The starting design is a nanobody against an aldo/keto reductase from Pseudomonadota.

Target sequence: SNHTPSQLAMLHRRLPLVTNQIELSPLQMGALGDGTLDQCTDLGLRPMIWSPLGGGRLFTSDDEQARRVREVLQALATQHGVSVATVAYAWILRHPSRPLPIAGSSRVEAMREAVAALDLRLAAEDWYRVWQASMGHEVA

Starting nanobody: QVQLQESGGGLVQPGGSLRLSCAASGSVSGIKAIGWYRQPPGKQREWVATIFKGGWKLYADSVKGRFAISRDNAKNTVYLQMNDLKPEDTAVYYCNAPYPGSESWGQGTQVTVSS

Predicted starting complex, target first:
Amino acid sequence: SNHTPSQLAMLHRRLPLVTNQIELSPLQMGALGDGTLDQCTDLGLRPMIWSPLGGGRLFTSDDEQARRVREVLQALATQHGVSVATVAYAWILRHPSRPLPIAGSSRVEAMREAVAALDLRLAAEDWYRVWQASMGHEVA
Amino acid sequence: QVQLQESGGGLVQPGGSLRLSCAASGSVSGIKAIGWYRQPPGKQREWVATIFKGGWKLYADSVKGRFAISRDNAKNTVYLQMNDLKPEDTAVYYCNAPYPGSESWGQGTQVTVSS
């Protein structure tokens, strides 16, 4: 073979993603920009979203990103009469790739929150507010 | 550092069209999205549309169906095609992107829709 180690690595990295399990949350948004959600759409797969609540960071973390995002999510939760978790799930569901968040498996309340999100369609402006808070981008 | 420069504004009659340009220069590889915003007279700046690095586009409800955002990667330029313009679209338009140091806004480009 005349392939170098980097050529072999590049060839292997060109293999299409065969899994539809993708990390996405208001605190971990890499999937929005790395093409994996678009690839799921192109392959006719719905993304299955793990850690939709940031592994609990959404509620417990004191870092600046988490606090900004929680503040916006709480405002929307209050506006719609739902929990913060429900808003986070609705935020994921808003994406055009039709992602399906995997709720925490052992808590009945987690499943109820995820089901409630099916009835909540965030306005584009509200989805964007969550995204801006996560990125740290202020408009005015 | 990244620099973004708006251009393409002007005076147009209702129903008319304009295309705005947002030229990016500097360290552009870290930009994850570029958004258009506008500040109507006497009002706060509001979001209009954003194009994400992966090509996904999102529009404010007030402009959906009339405005189209697009990107020319070879020129590092994002465009906002504005069709069926209305007097309420009158504003200074800005482009901006989230990155370290993006708290400052440029002078923008004035769009005036008037008979």

Nothing here has been assayed: the structures and all effects on binding are computed predictions. Numbering is sequential along each chain and follows no antibody scheme.

The nanobody sits against a target helix bearing Ala124, Glu125, Trp127, Tyr128 and Trp131. It covers this helix mainly with Ala33 of CDR1, framework Trp47, and Thr50, Phe52, Trp56 and Leu58 of CDR2. Binder Tyr37 hydrogen-bonds to target Tyr128 and to His137 in the following target loop, which also meets binder Arg45, Asn96, Pro98 and Trp105. Each step mutates the best design so far, called the parent.

## Step 1: Lys53Arg

Lys53 in CDR2 only grazes target Gly33. Lys53Arg is expected to strengthen the complex, and it is carried forward.

Arginine grazes the same glycine. Elsewhere, binder Trp105 gains contact with target His137, while binder Pro98 leaves target Met135. These contacts do not clearly explain the gain.

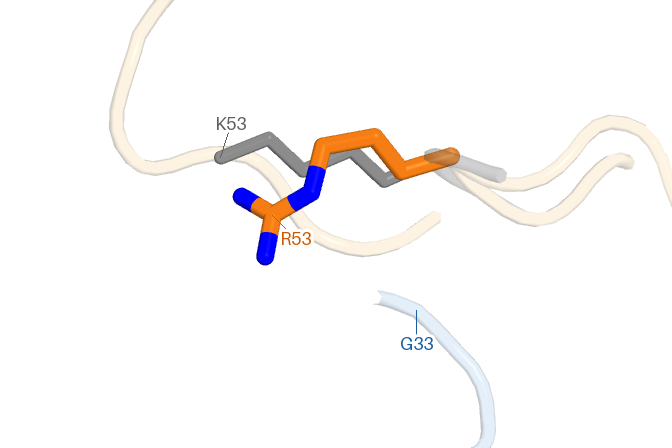
Lys53Arg near target Gly33, with the old side chain gray, the new one orange and target residues blue. Each close-up shows one of several predicted models, with close polar atoms joined by dashes; only those that persist from model to model count as bonds in the text.

## Step 2: Asn96Gln

Asn96 in CDR3 hydrogen-bonds to target His137. Relative to the parent, Asn96Gln is predicted to disfavor complex formation, and it is dropped.

Glutamine loses the bond and only brushes target Tyr128 and His137, while binder Tyr37 loses packing. The extra methylene may carry the amide past the spot where it is useful.

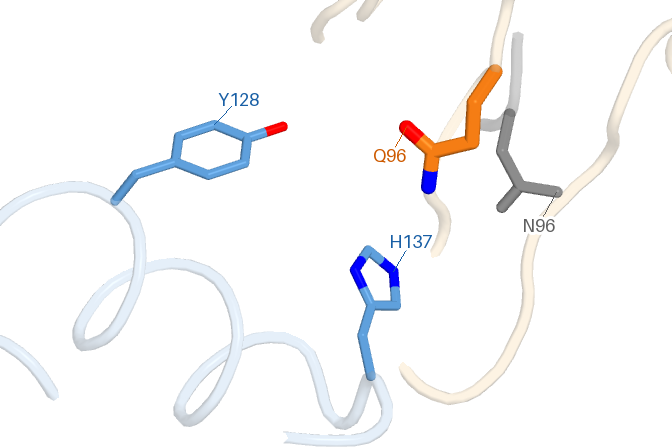
Asn96Gln with target Tyr128 and His137.

## Step 3: Lys32Tyr

Lys32 in CDR1 has no lasting contact with the target. The Lys32Tyr variant, modelled in complex, is seemingly no different as a binder, so the parent stays.

The ring lies against target Gly33 and Met135, but binder Tyr37 loses packing against target Tyr128, His137 and Val139. Gains and losses may cancel.

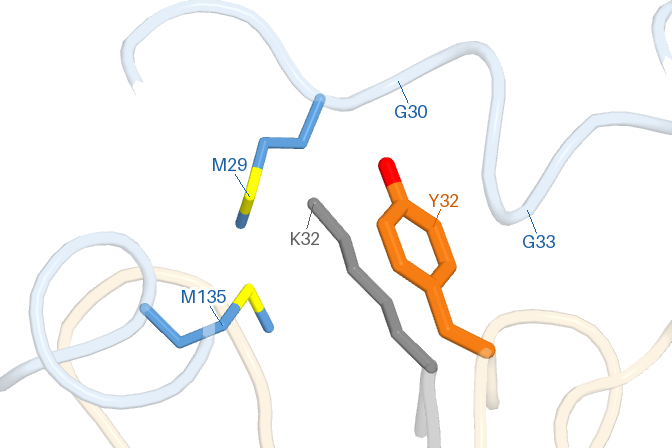
Lys32Tyr with target Met29, Gly30, Gly33 and Met135.

## Step 4: Lys32Gln

The same unengaged binder lysine becomes a neutral amide. Lys32Gln leaves predicted binding unchanged and is not kept.

Glutamine just reaches target Gly33. Since lysine, tyrosine and glutamine fare alike, neither charge nor aromatic surface appears to matter much here.

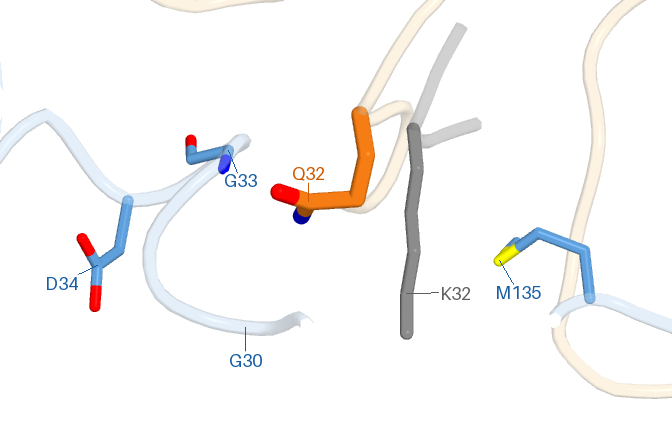
Lys32Gln with target Gly30, Gly33, Asp34 and Met135.

## Step 5: Leu58Trp

Leu58 in CDR2 rests against target Ala124, Trp127 and Tyr128. The prediction for Leu58Trp is a probable large impairment, and leucine stays.

The variant cannot be placed reliably on the target, so its contacts are unknown. An indole is plausibly too bulky for a space that leucine already fills.

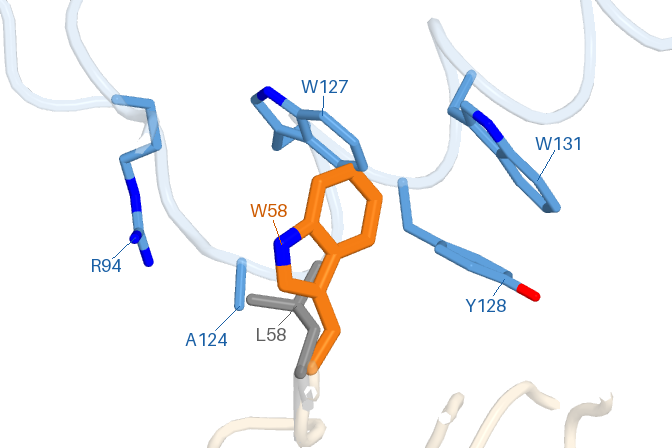
Leu58Trp laid onto the parent's pose, with target Arg94, Ala124, Trp127, Tyr128 and Trp131.

## Step 6: Ser102His

Ser102 in CDR3 does not consistently touch the target. The computed binding outlook for Ser102His is strongly negative, and the parent is retained.

Histidine makes a backbone-to-backbone hydrogen bond with target Glu138. However, binder Arg45 loses its bond to the backbone of target Val139, and binder Tyr37 loses packing nearby. A larger residue may change how CDR3 and the framework share the target loop.

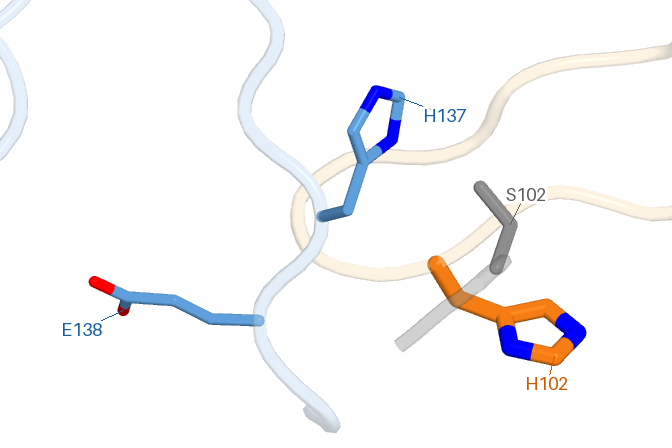
Ser102His with target His137 and Glu138.

## Step 7: Ser102Asp

The same binder serine, without a regular partner, becomes acidic. Ser102Asp is expected to weaken the complex greatly and is discarded.

Aspartate finds no stable contact, and binder Arg45 and Trp105 lose interactions with target Val139. Charge alone cannot account for both replacements, so the likelier inference is that a small, neutral residue suits this part of CDR3.

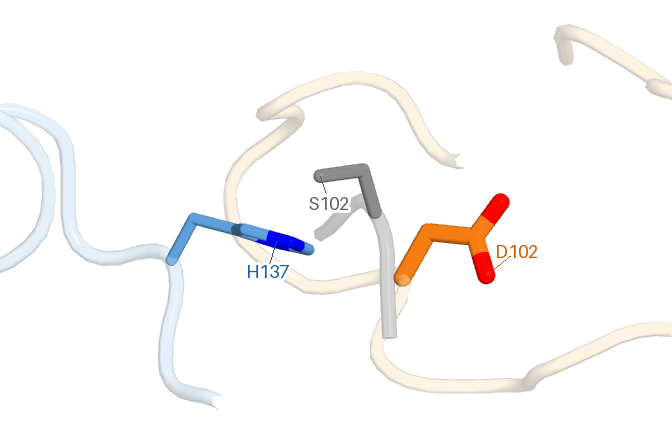
Ser102Asp near target His137.

## Step 8: Trp56Thr

Trp56 in CDR2 lies across target His95, Pro96 and Trp127. Relative to the parent, Trp56Thr is predicted to strongly disfavor complex formation, so tryptophan stays.

No dependable binding arrangement emerges. Target histidine, proline and tryptophan all offer ring surfaces, which a broad indole can span and a short threonine presumably cannot.

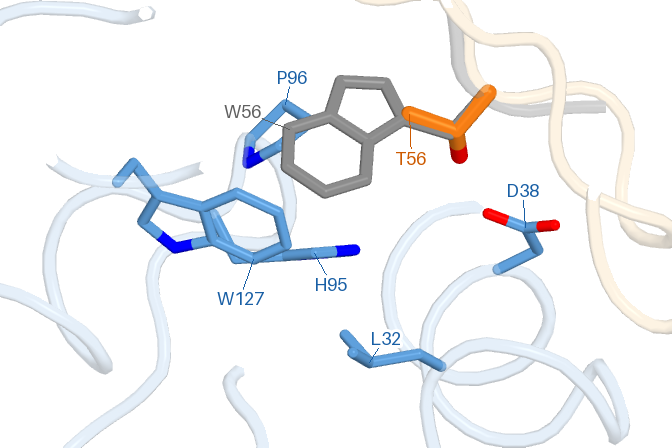
Trp56Thr laid onto the parent's pose, with target Leu32, Asp38, His95, Pro96 and Trp127.

## Step 9: Glu103Asp

Glu103 in CDR3 sits close to another negative charge, target Glu138. The modelled Glu103Asp variant is seemingly a much weaker binder and is set aside.

Aspartate withdraws from the like charge but gains no partner, and binder Arg45 and Trp105 again lose interactions with target Val139. Any relief from repulsion seems outweighed, perhaps because glutamate's length helps seat the loop.

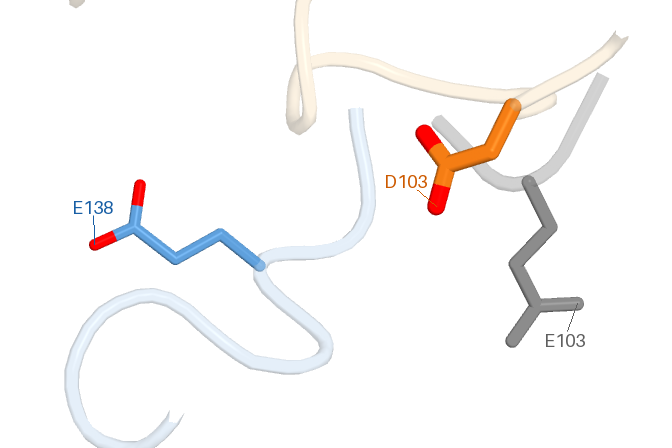
Glu103Asp near target Glu138.

## Step 10: Gly54Thr

Gly54 in CDR2 lightly touches target Leu32, Gly33 and Asp38. Gly54Thr strengthens predicted binding and joins Lys53Arg in the parent.

Threonine settles against target Gly33. Binder Pro98 regains target Met135, while binder Trp105 leaves target His137. A target glycine leaves its backbone accessible, and a compact side chain probably fills the gap beside it.

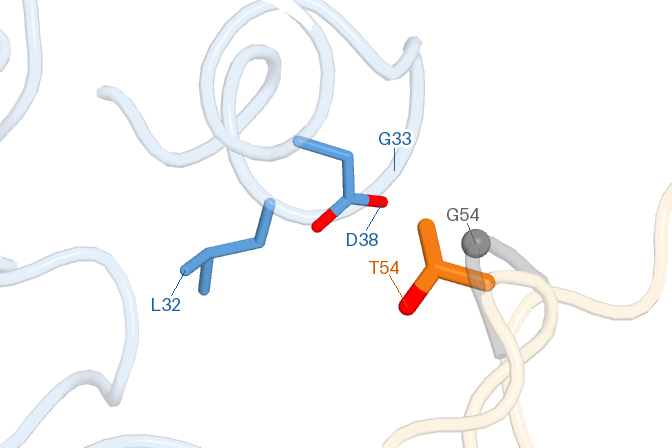
Gly54Thr with target Leu32, Gly33 and Asp38.

## Step 11: Asn96Arg

Binder Asn96 still hydrogen-bonds to target His137. Asn96Arg is computed to be a probable severe impairment, and asparagine remains.

Arginine bonds to target Gln132 and His137, and CDR3 gains contacts with target Met135. Binder Tyr37, though, loses its bond and packing with target His137. Together with the glutamine result, this suggests that long side chains fit poorly here, even when they add hydrogen bonds.

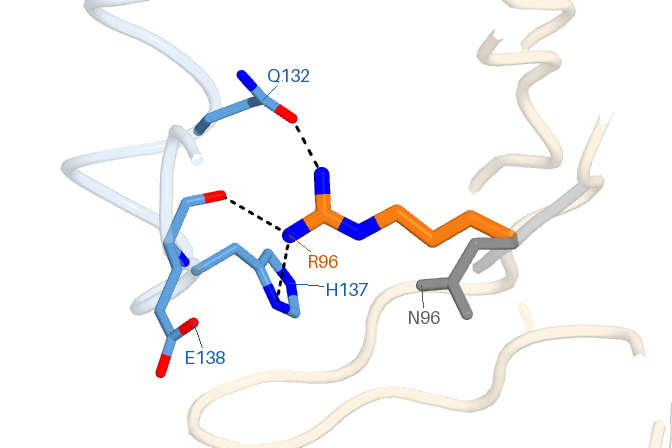
Asn96Arg with target Gln132, His137 and Glu138.

## Step 12: Pro98His

Pro98 in CDR3 nestles among target Trp131, Met135 and His137. The predicted binding outlook for Pro98His is sharply negative, and it is not adopted.

Histidine bonds to target Tyr128 and keeps contact with target Trp131 and His137, but binder Tyr37 lets go of target His137. The larger ring may crowd the junction between the target's helix and loop.

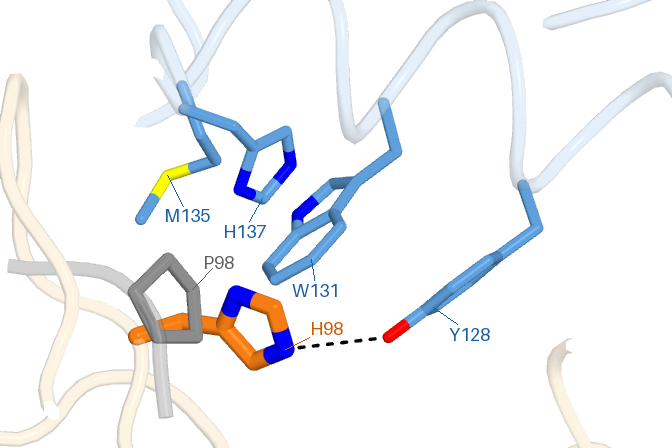
Pro98His with target Tyr128, Trp131, Met135 and His137.

## Step 13: Trp56Leu

Binder Trp56, which covers target His95, Pro96 and Trp127, now becomes aliphatic. Trp56Leu is expected to weaken the complex greatly, and the parent stands.

As with threonine, the variant's placement is uncertain. Hydrophobicity alone appears insufficient, and the breadth and flatness of the indole probably matter.

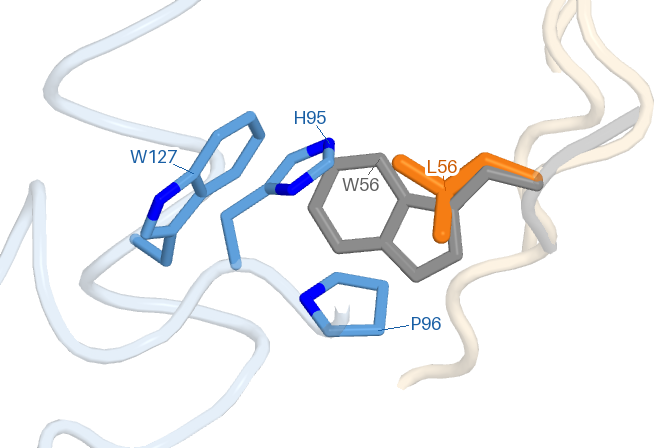
Trp56Leu laid onto the parent's pose, with target His95, Pro96 and Trp127.

## Step 14: Pro98Gly

This mutation removes the binder proline ring that touches target Trp131, Met135 and His137. Relative to the parent, Pro98Gly is predicted to favor complex formation, and it is carried forward.

Glycine only skims target His137, but the backbone of binder Tyr99 now bonds to that histidine, and binder Phe52 gains contact with target Tyr128. Less bulk and a freer backbone may let CDR3 settle better, which also fits the poor result with histidine. Binder Tyr37 trades target His137 for Gln132, as it did in steps 11 and 12, so that switch alone does not decide an outcome.

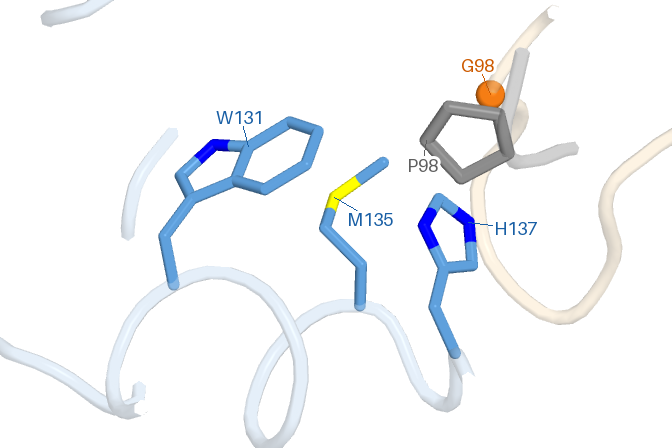
Pro98Gly with target Trp131, Met135 and His137.

## Step 15: Phe52Trp

Phe52 in CDR2 sits among target Trp127, Tyr128 and Trp131. The Phe52Trp variant, modelled in complex, is seemingly a far weaker binder, so phenylalanine stays.

Tryptophan touches the same aromatic residues, but binder Ser102 loses a backbone bond to target His137, and binder Glu103 loses packing there. The bigger ring may shift the nanobody enough to loosen CDR3.

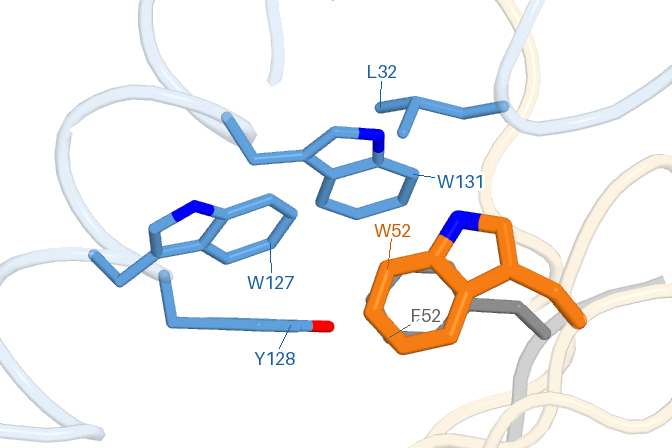
Phe52Trp with target Leu32, Trp127, Tyr128 and Trp131.

## Step 16: Leu58Phe

Binder Leu58 still contacts target Ala124, Trp127 and Tyr128. Leu58Phe greatly weakens predicted binding and is dropped.

The model finds no trustworthy placement. Both aromatic replacements fare badly, which suggests that this site suits leucine's smaller, branched shape better than a rigid ring.

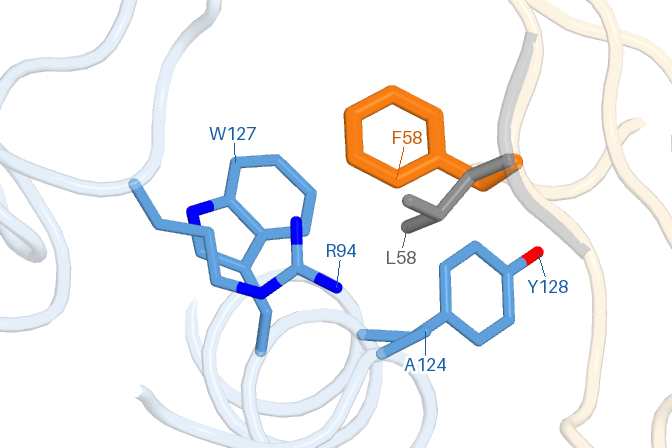
Leu58Phe laid onto the parent's pose, with target Arg94, Ala124, Trp127 and Tyr128.

## The resulting design

The best design is Lys53Arg+Gly54Thr+Pro98Gly. It is predicted to bind far better than the start, and its interface is modelled with confidence.

Final nanobody: QVQLQESGGGLVQPGGSLRLSCAASGSVSGIKAIGWYRQPPGKQREWVATIFRTGWKLYADSVKGRFAISRDNAKNTVYLQMNDLKPEDTAVYYCNAGYPGSESWGQGTQVTVSS

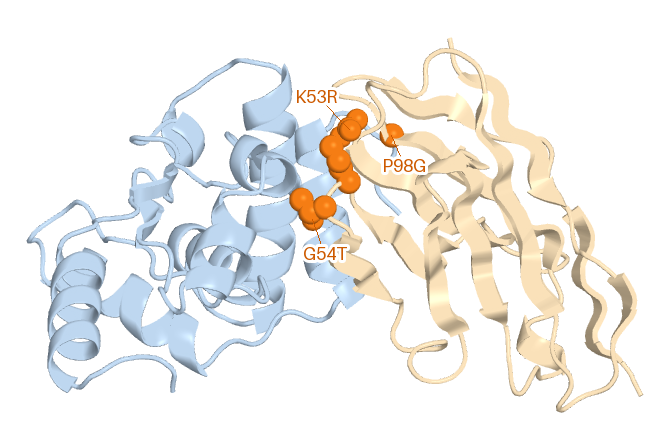
The whole final complex, with the target pale blue, the binder pale orange and side chains that differ from the start as orange spheres.

## What this target wants

The predictions favor a closely fitted hydrophobic face over target Trp127, Tyr128 and Trp131. On the binder, that means phenylalanine at 52, a broad tryptophan at 56 that also reaches target His95 and Pro96, and leucine at 58. Enlarging 52 or 58, or shrinking 56, is heavily disfavored in every case tried. Binder Tyr37 and Thr50 hydrogen-bond to target Tyr128, and binder Ala33 and Trp47 add packing along the helix, though none of these is tested by mutation.

Beside target Gly33, the predictions favor arginine at binder position 53 and a compact threonine at 54. Binder position 32 tolerates both replacements tried.

Along the target stretch from Met135 to Glu138, the favored CDR3 binds largely through its backbone, at binder residues 99, 101 and 102, while framework Arg45 forms a salt bridge with target Glu138. The preferred binder residues are a short asparagine at 96, glycine at 98, a small neutral serine at 102, and glutamate over aspartate at 103 despite the nearby like charge. The predictions argue against larger side chains at binder positions 96, 98 and 102, even where they offer new hydrogen bonds.